Designing a nanobody against an Enterocloster RelE/StbE toxin

The target is a RelE/StbE family addiction module toxin from Enterocloster.

Target sequence: MDYKLHITEQAVEQLDWIISYLVSNLKNPTAARKLLSEIEIIYSYLESDPHIYPQCDDPFLRTKGYHKATVNHFQYVILFLIDDKSRTVYISGLFHEKENYGQKL

Starting nanobody, numbered sequentially along the chain: QVQLQESGGGLVQAGSSLRLACAATGSTDGIYVLGWYRQAPGKQRGMVAIISRDRTTHYADSVKGRFTISRDNAKNTVYLQMNSLKPEDTATYYCHARQITREGKGYVITSYWGQGTQVTVSS

Co-folded model of the target and the binder:
């Protein structure tokens, strides 16, 4: 049975910022399109089996239950929570791998 | 709330072509990605091709150069042109739609699946 996906306003704004950065600052619309395609693949996995993605290494985030999915071919990660009781995934943020995202959640 | 209706599957010989079609009907506002997935017996369902509303495409490596996805946004219909078919392409092909809708301060992403159409490629 598939999981429902919720995406926070923060996560949507972060994605919009990253797409704008790739297109406008780096002049690379091809990379932006590729990023969106890879995120669609992650959404499919989150719907079918979100537990394939590991918990965060950061002890604070791990204690809160955060998982991360690395976006293939990019230096971005999607952070999310899994509620197995309601079968819902809460996509909480999209960050650069080197960010201190524990302080931004 | 979204219904997907597939057509175009069948039994063909290797090297042949097939064209799949899938129409999305119902509450289709917010559909932003359409695609095709396939599942062979004993395998997990895997992405074949996806196409966004602006017609940006992405393909599985195994089908690049042989398959072409396209869409008619006015009809909410997605097509998969499958050329140079191989026995390894034998699978049930599923149409997929992904919809984003606002819910409170956030959004919900919902997937809809067709019933599947069988493609069988004999050697």
């Amino acid at each position: 049975m598939d999981y429902k996906l919720h995406i926070t306003e923060q996560a949507v704004e972060q994605l919009d910022w990253i797409i704008s950065y790739l297109v406008s600052n780096l002049k690379n619309p091809t990379a932006a399109r590729k990023l969106l395609s890879e995120i669609e693949i992650i959404y499919s996995y989150l719907e079918s089996d979100p537990h394939i993605y590991p918990q965060c290494d950061d002890p604070f985030l791990r204690t809160k239950g955060y998982h991360k999915a690395t976006v293939n071919h990019f230096q971005y990660v999607i952070l999310f929570l899994i509620d197995d009781k309601s079968r819902t995934v809460y996509i909480s943020g999209l960050f650069h791998e080197k960010e201190n995202y524990g302080q931004k959640l | 709330q979204v219904q997907l209706q597939e057509s175009g599957g069948g039994l063909v010989q290797a090297g042949s072509s097939l064209r799949l079609a899938c129409a999305a009907t119902g509450s289709t506002d917010g559909i932003y990605v359409l695609g095709w997935y396939r599942q062979a017996p004993g395998k997990q369902r895997g992405m074949v091709a996806i196409i966004s509303r602006d017609r940006t495409t992405h393909y599985a490596d195994s089908v690049k150069g042989r398959f072409t996805i396209s869409r008619d946004n006015a009809k909410n219909t997605v097509y998969l042109q499958m050329n140079s078919l191989k026995p390894e392409d034998t699978a049930t092909y599923y149409c997929h739609a992904r919809q984003i809708t606002r819910e409170g301060k956030g959004y919900v992403i919902t997937s809809y699946w067709g019933q599947g159409t069988q493609v069988t490629v004999s050697s």

All structures and binding effects described here are computed rather than measured.

Step 1. R98H and S111D, both in CDR3, are predicted to be strongly unfavorable. In the starting nanobody, R98 forms salt bridges with target E40 and E47, and S111 hydrogen-bonds to that same E47. The variant has no reliable pose. Histidine lacks arginine's reach and steady charge, and aspartate may repel the glutamate, but the two effects cannot be separated.

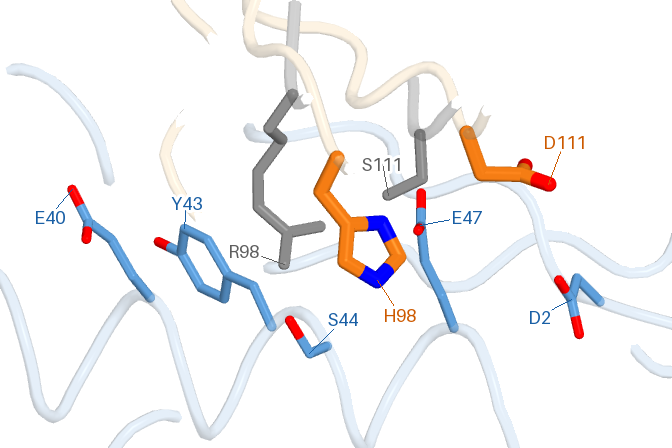
R98H and S111D near target D2, E40, Y43, S44 and E47, with old side chains gray, new ones orange and target residues blue. Here and below, any dashes link polar atoms that lie close in one sampled model; the text follows the consensus of the predictions, so the two can differ.

Step 2. With I109Y and S111N, predicted binding is far weaker than for the starting design. CDR3 residue I109 pairs its backbone with the strand at target L5 and nestles against target L5, I7 and Y43. Tyrosine may be too bulky here, and asparagine may disturb the bond to target E47, though no dependable pose is available to check.

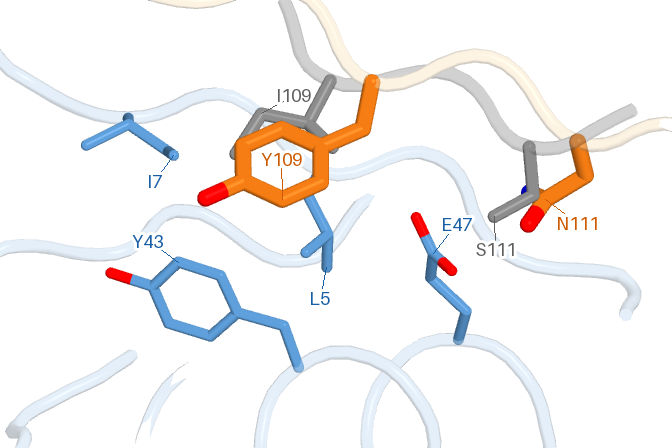
I109Y and S111N near target L5, I7, Y43 and E47.

Step 3. Following R98S, Y107W and S111P, the nanobody is predicted to bind more weakly. In CDR3, W107 retains the backbone bond to target I7. S98 hydrogen-bonds to target E47 but cannot replace arginine's salt bridges, and P111 trades its bond to that glutamate for contact with target D2. The pose shifts, also breaking salt bridges to target K4 and E9, which may add to the loss.

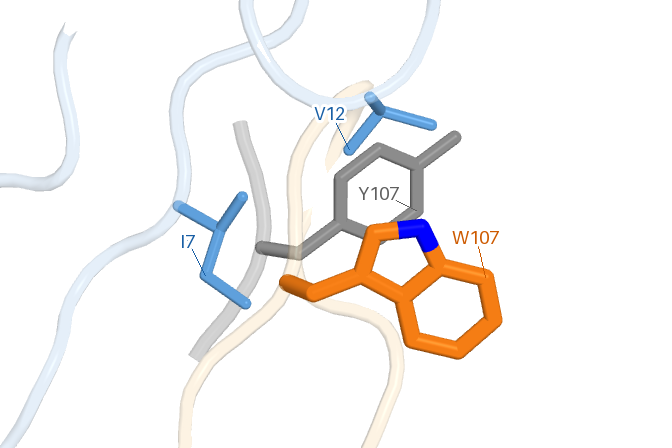
Y107W beside target I7 and V12.

Step 4. R102P with S111L is strongly unfavorable in the prediction. These CDR3 replacements remove the side chains that form a salt bridge with target E9 and a hydrogen bond with target E47, and proline may also distort the loop. No trustworthy pose emerges.

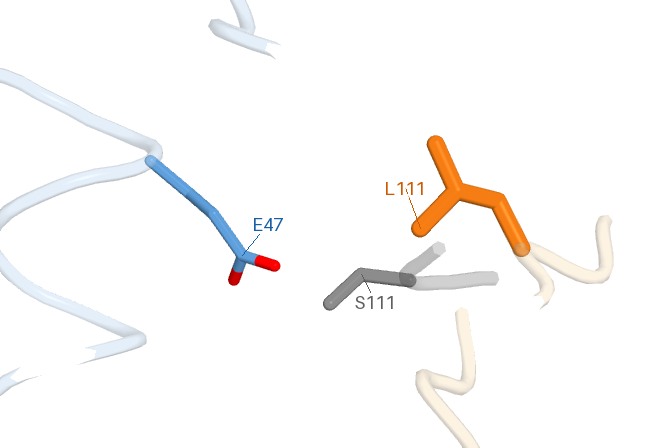
S111L beside target E47.

Step 5. The Y32D, R98Y and I109Y variant is expected to bind far less strongly than the starting design, and cannot be placed with confidence. Y32, in CDR1, hydrogen-bonds to target E40, which an aspartate would probably repel. The two new tyrosines may also crowd the interface.

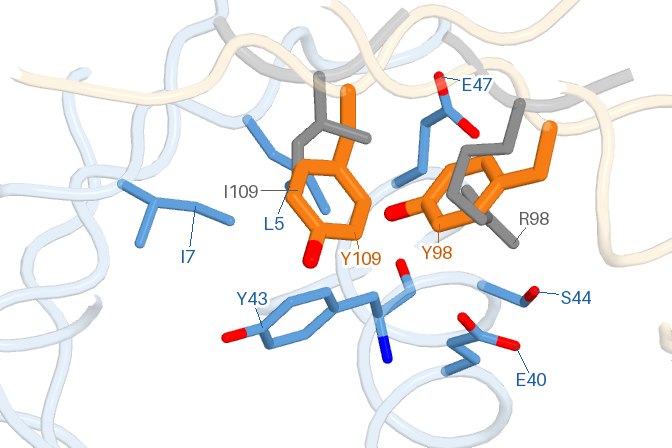
R98Y and I109Y near target L5, I7, E40, Y43, S44 and E47.

Step 6. Following S52T and Y107F, predicted binding is stronger, and this variant becomes the current lead. F107 preserves the backbone bond to target I7 and the contact with V12, while also resting against target I7 and E9. CDR2 position 52 has no lasting contact before or after, yet nearby nanobody I50 and H58 now engage target S37. Either replacement could be responsible.

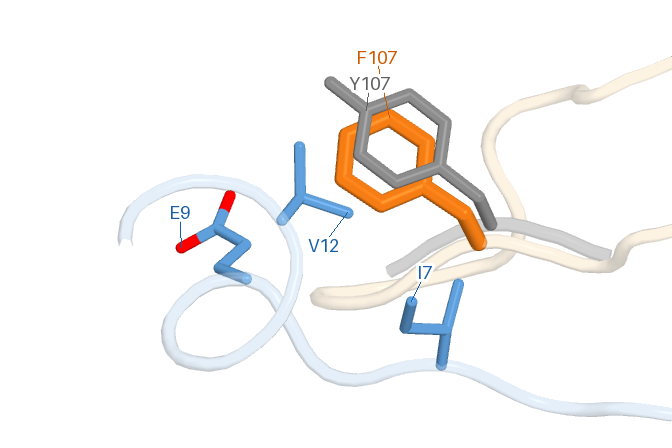
Y107F beside target I7, E9 and V12.

Step 7. K105R, V108D and I109T, all in CDR3, are predicted to be favorable and are carried forward. Where lysine only grazes target E9, R105 forms a salt bridge. Valine merely lies against target K4, whereas D108 pairs with its charge and hydrogen-bonds to target H6. T109 gives up contact with target I7 and Y43 but adds hydrogen bonds to target E47 and the L5 backbone. The pose shifts and some CDR2 contacts go, so the gain plausibly comes from a better polar match along the target's strand.

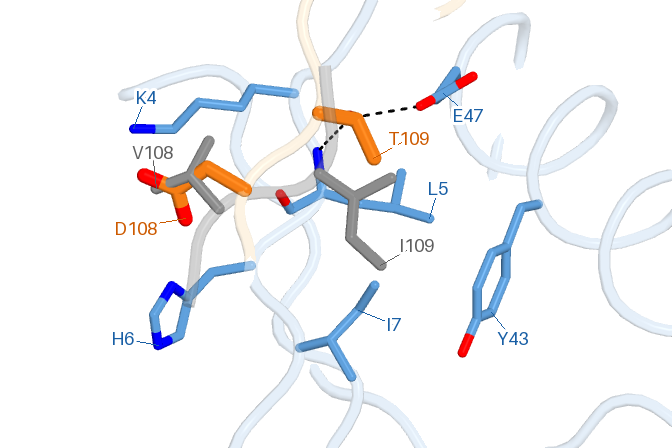
I109T and V108D near target K4, L5, H6, I7, Y43 and E47.

Step 8. The H58R variant, changed in CDR2, is predicted to bind more strongly than the current lead and takes its place. Histidine touches target I41 and hydrogen-bonds to target Y45. Arginine keeps the I41 contact and exchanges the hydrogen bond for a salt bridge with target E38. Its length and charge probably suit this helix, where nanobody T52 now also meets target E40.

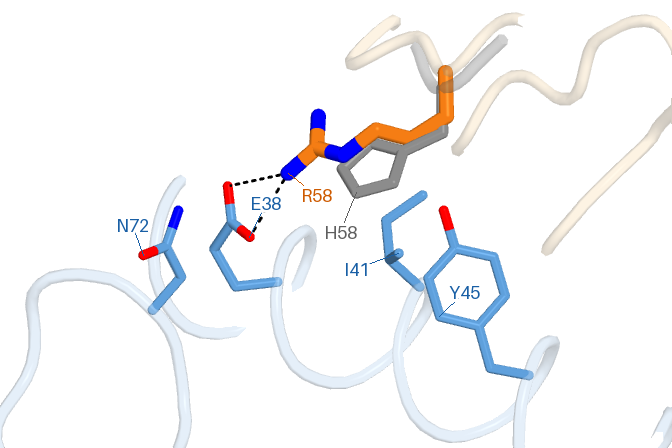
H58R among target E38, I41, Y45 and N72.

Step 9. Following R105M, the nanobody is expected to bind about as strongly as before, so R105 stays. Methionine still lies against target E9 but forms no salt bridge. That charge pair apparently adds little, perhaps because water competes for it.

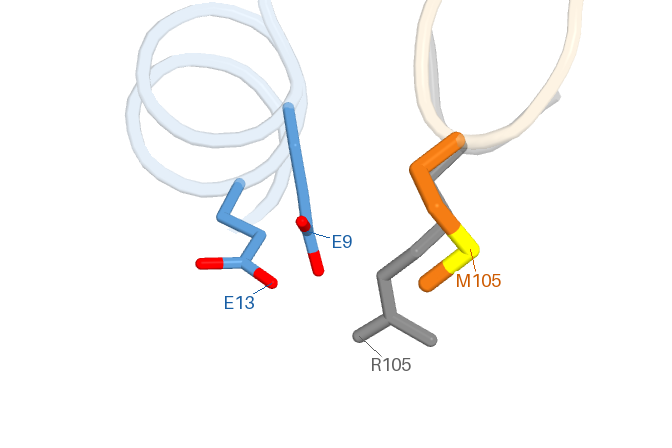
R105M beside target E9 and E13.

Step 10. R55G with F107Y has essentially no predicted effect, and the current lead stands. CDR2 position 55 makes no persistent contact as either residue. Tyrosine matches phenylalanine's backbone bond to target I7 and its contacts with target I7 and V12. Both rings seem acceptable, which cautions against crediting Y107F alone in step 6.

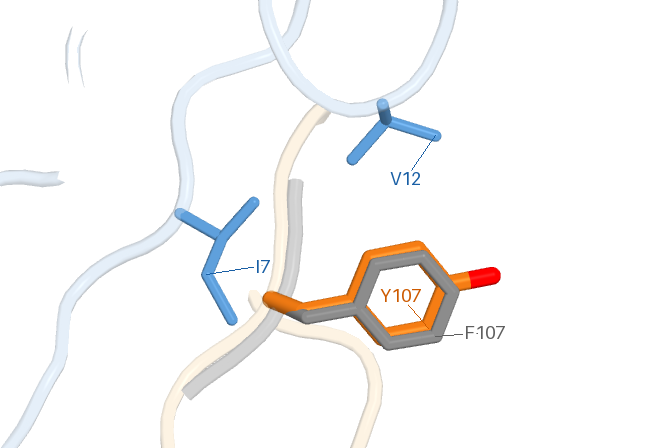
F107Y beside target I7 and V12.

Step 11. The R55G, F107Y and T109I variant is predicted to bind far less strongly than the current lead. Only T109I distinguishes it from step 10, which points to that replacement. Isoleucine regains contact with target I7 and Y43 but has no hydroxyl for target E47 or the L5 backbone. The backbone bonds from nanobody positions 107 and 109 also disappear, suggesting that threonine helps hold the strand pairing in this lead.

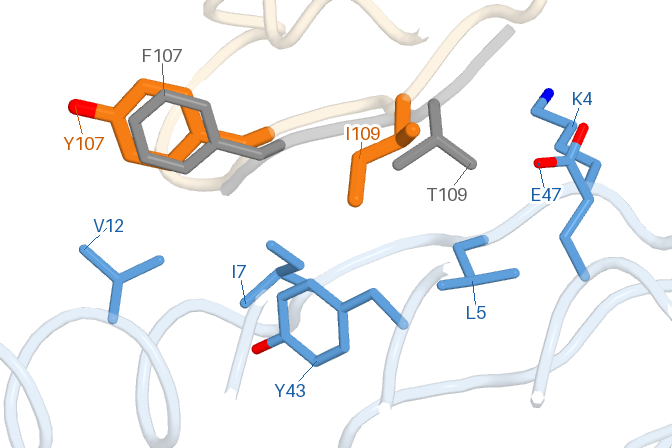
T109I and F107Y near target K4, L5, I7, V12, Y43 and E47.

Step 12. Following Y32F, T56V and R98L, predicted binding is stronger, giving a new current lead. F32 remains against target E40 and Y43, and V56, in CDR2, against target S37, each without its former hydrogen bond. L98 sheds arginine's polar links, including salt bridges to target D2 and E47, but still covers target S44 and E47. Meanwhile, nanobody H96 gains a bond to target E47, and S111 and framework W113 engage target D2. Nonpolar side chains may be cheaper to bury while neighbors satisfy these acids, though no single replacement can be credited.

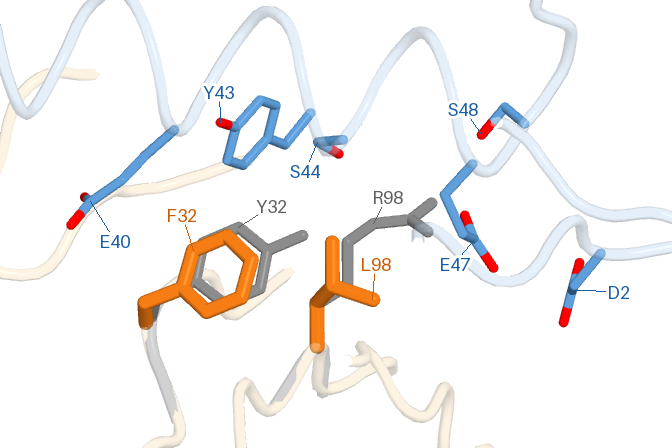
R98L and Y32F near target D2, E40, Y43, S44, E47 and S48.

Step 13. T52I, L98Y and F107K are predicted to be strongly unfavorable, leaving no credible pose. T52 by now hydrogen-bonds to target S37, which isoleucine's side chain cannot do. Tyrosine may overfill position 98, and lysine brings charge to the nonpolar patch at target I7 and V12.

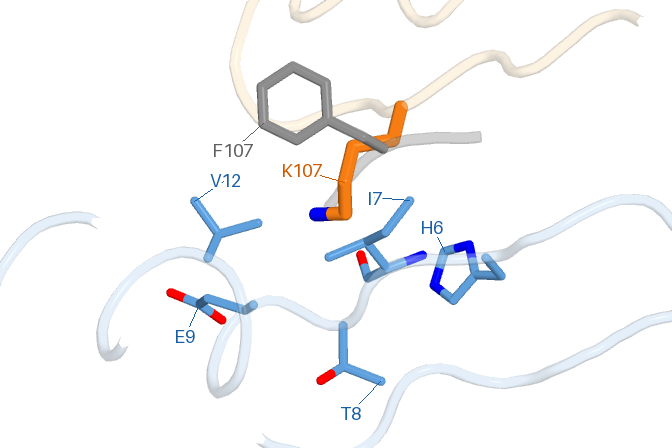
F107K, laid onto the earlier design's pose, near target H6, I7, T8, E9 and V12.

Step 14. With F32Y and R58S, expected binding is far weaker than for the current lead, and the pose is uncertain. Serine cannot reproduce R58's salt bridge to target E38. Earlier leads accommodate Y32, so position 58 is the likelier cause, although the restored hydroxyl may fit poorly alongside L98.

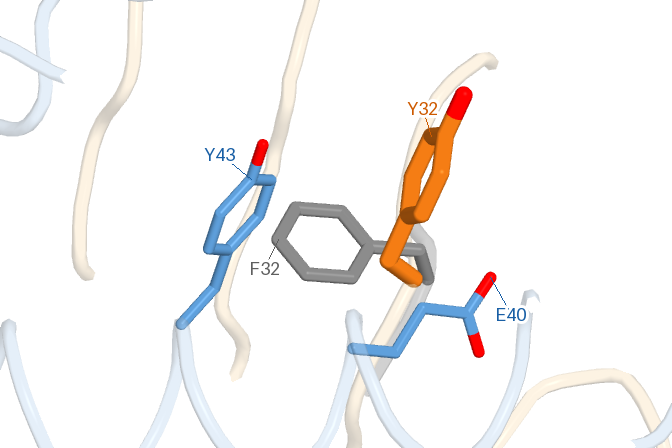
F32Y, laid onto the earlier design's pose, beside target E40 and Y43.

Step 15. Following L98P and F107L, the nanobody is predicted to bind more weakly. L107 keeps the same partners, target I7 and V12. P98, however, loses target S44 and only brushes target E47, and nanobody H96 loses its bond to that glutamate. The contacts suggest that proline is the costlier replacement.

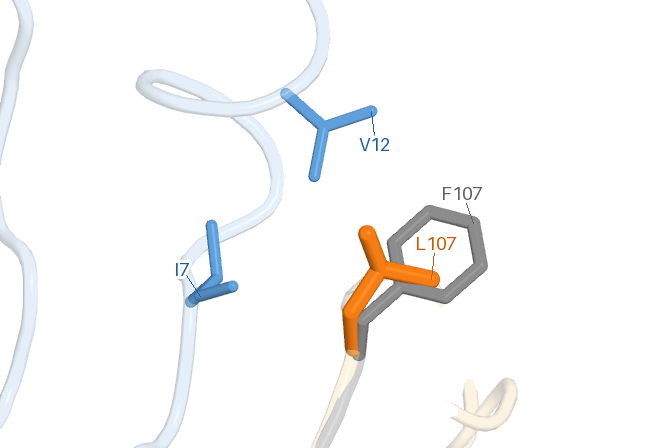
F107L beside target I7 and V12.

Step 16. V33F with D108E is strongly unfavorable in the prediction. In CDR1, valine touches target E40, while phenylalanine lies against target S44 instead. E108 preserves the salt bridge to target K4 and the hydrogen bond to target H6. The larger side chains may strain the fit, but the contacts do not explain so large a loss.

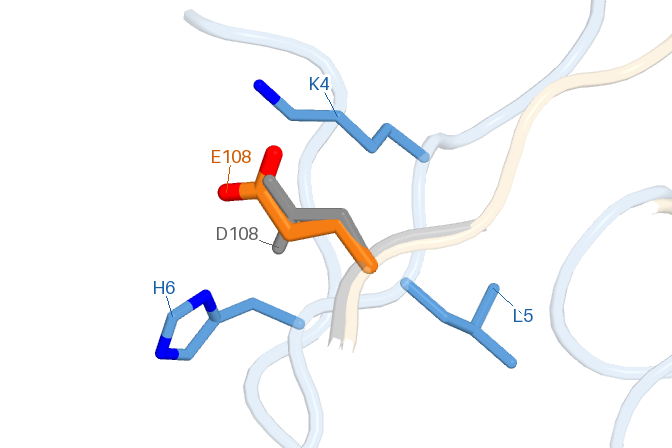
D108E near target K4, L5 and H6.

Step 17. The F32G, F107Y and S111D variant is predicted to bind far less strongly than the current lead and has no reliable pose. Glycine removes the ring lying against target E40 and Y43. Aspartate puts a negative charge where S111 hydrogen-bonds to two target acids, D2 and E47. These are likelier causes than F107Y, which is tolerated in step 10.

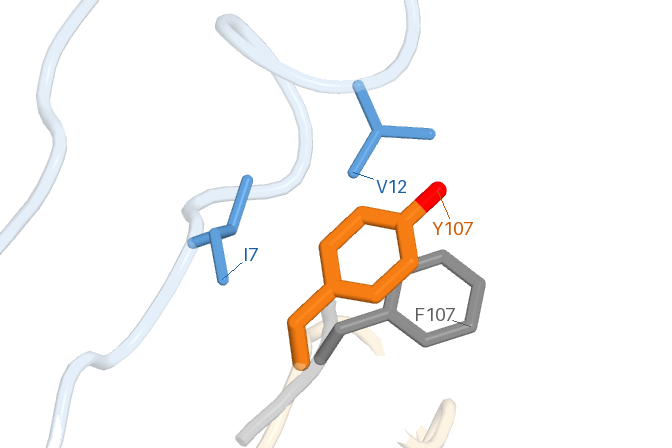
F107Y, laid onto the earlier design's pose, beside target I7 and V12.

The best design overall is the lead from step 12, carrying Y32F, S52T, T56V, H58R, R98L, K105R, Y107F, V108D and I109T. It has a confidently modelled interface and is predicted to bind far better than the starting nanobody.

Final sequence: QVQLQESGGGLVQAGSSLRLACAATGSTDGIFVLGWYRQAPGKQRGMVAIITRDRVTRYADSVKGRFTISRDNAKNTVYLQMNSLKPEDTATYYCHALQITREGRGFDTTSYWGQGTQVTVSS

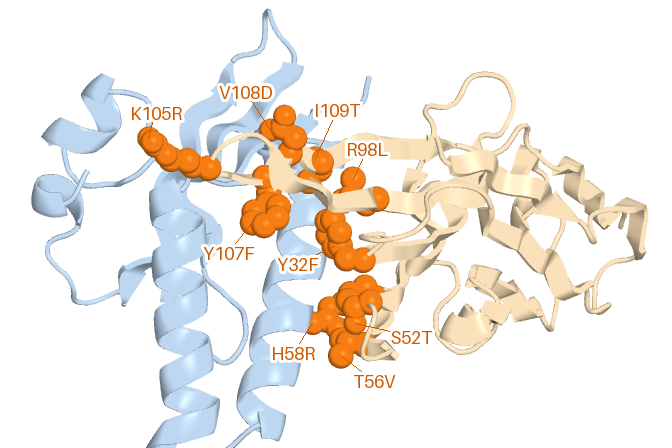
The final complex, with the target pale blue, the nanobody pale orange and side chains that differ from the start as orange spheres.

The predictions favor a binder that grips both the target's K4 to I7 strand and its helical face from R33 to E47. Along the strand, they favor CDR3 backbone pairing, with phenylalanine or tyrosine at nanobody position 107 against target I7 and V12, aspartate at 108 facing target K4 and H6, and a small hydroxyl-bearing threonine at 109. Nanobody position 105 does about as well without a positive charge.

On the helix, they favor arginine at nanobody position 58 for target E38 and threonine at 52 for target S37, together with nonpolar F32, V33, V56 and L98. Nanobody S111, between target D2 and E47, is best left alone, since every variant replacing it fares worse, though always alongside other changes.

The predictions argue against returning nanobody position 109 to isoleucine in the later leads. With less certainty, because the replacements come in groups, they also disfavor acids at nanobody positions 32 and 111, bulky rings at 33, 98 and 109, proline at 98, and loss of the long, positive side chain at 58.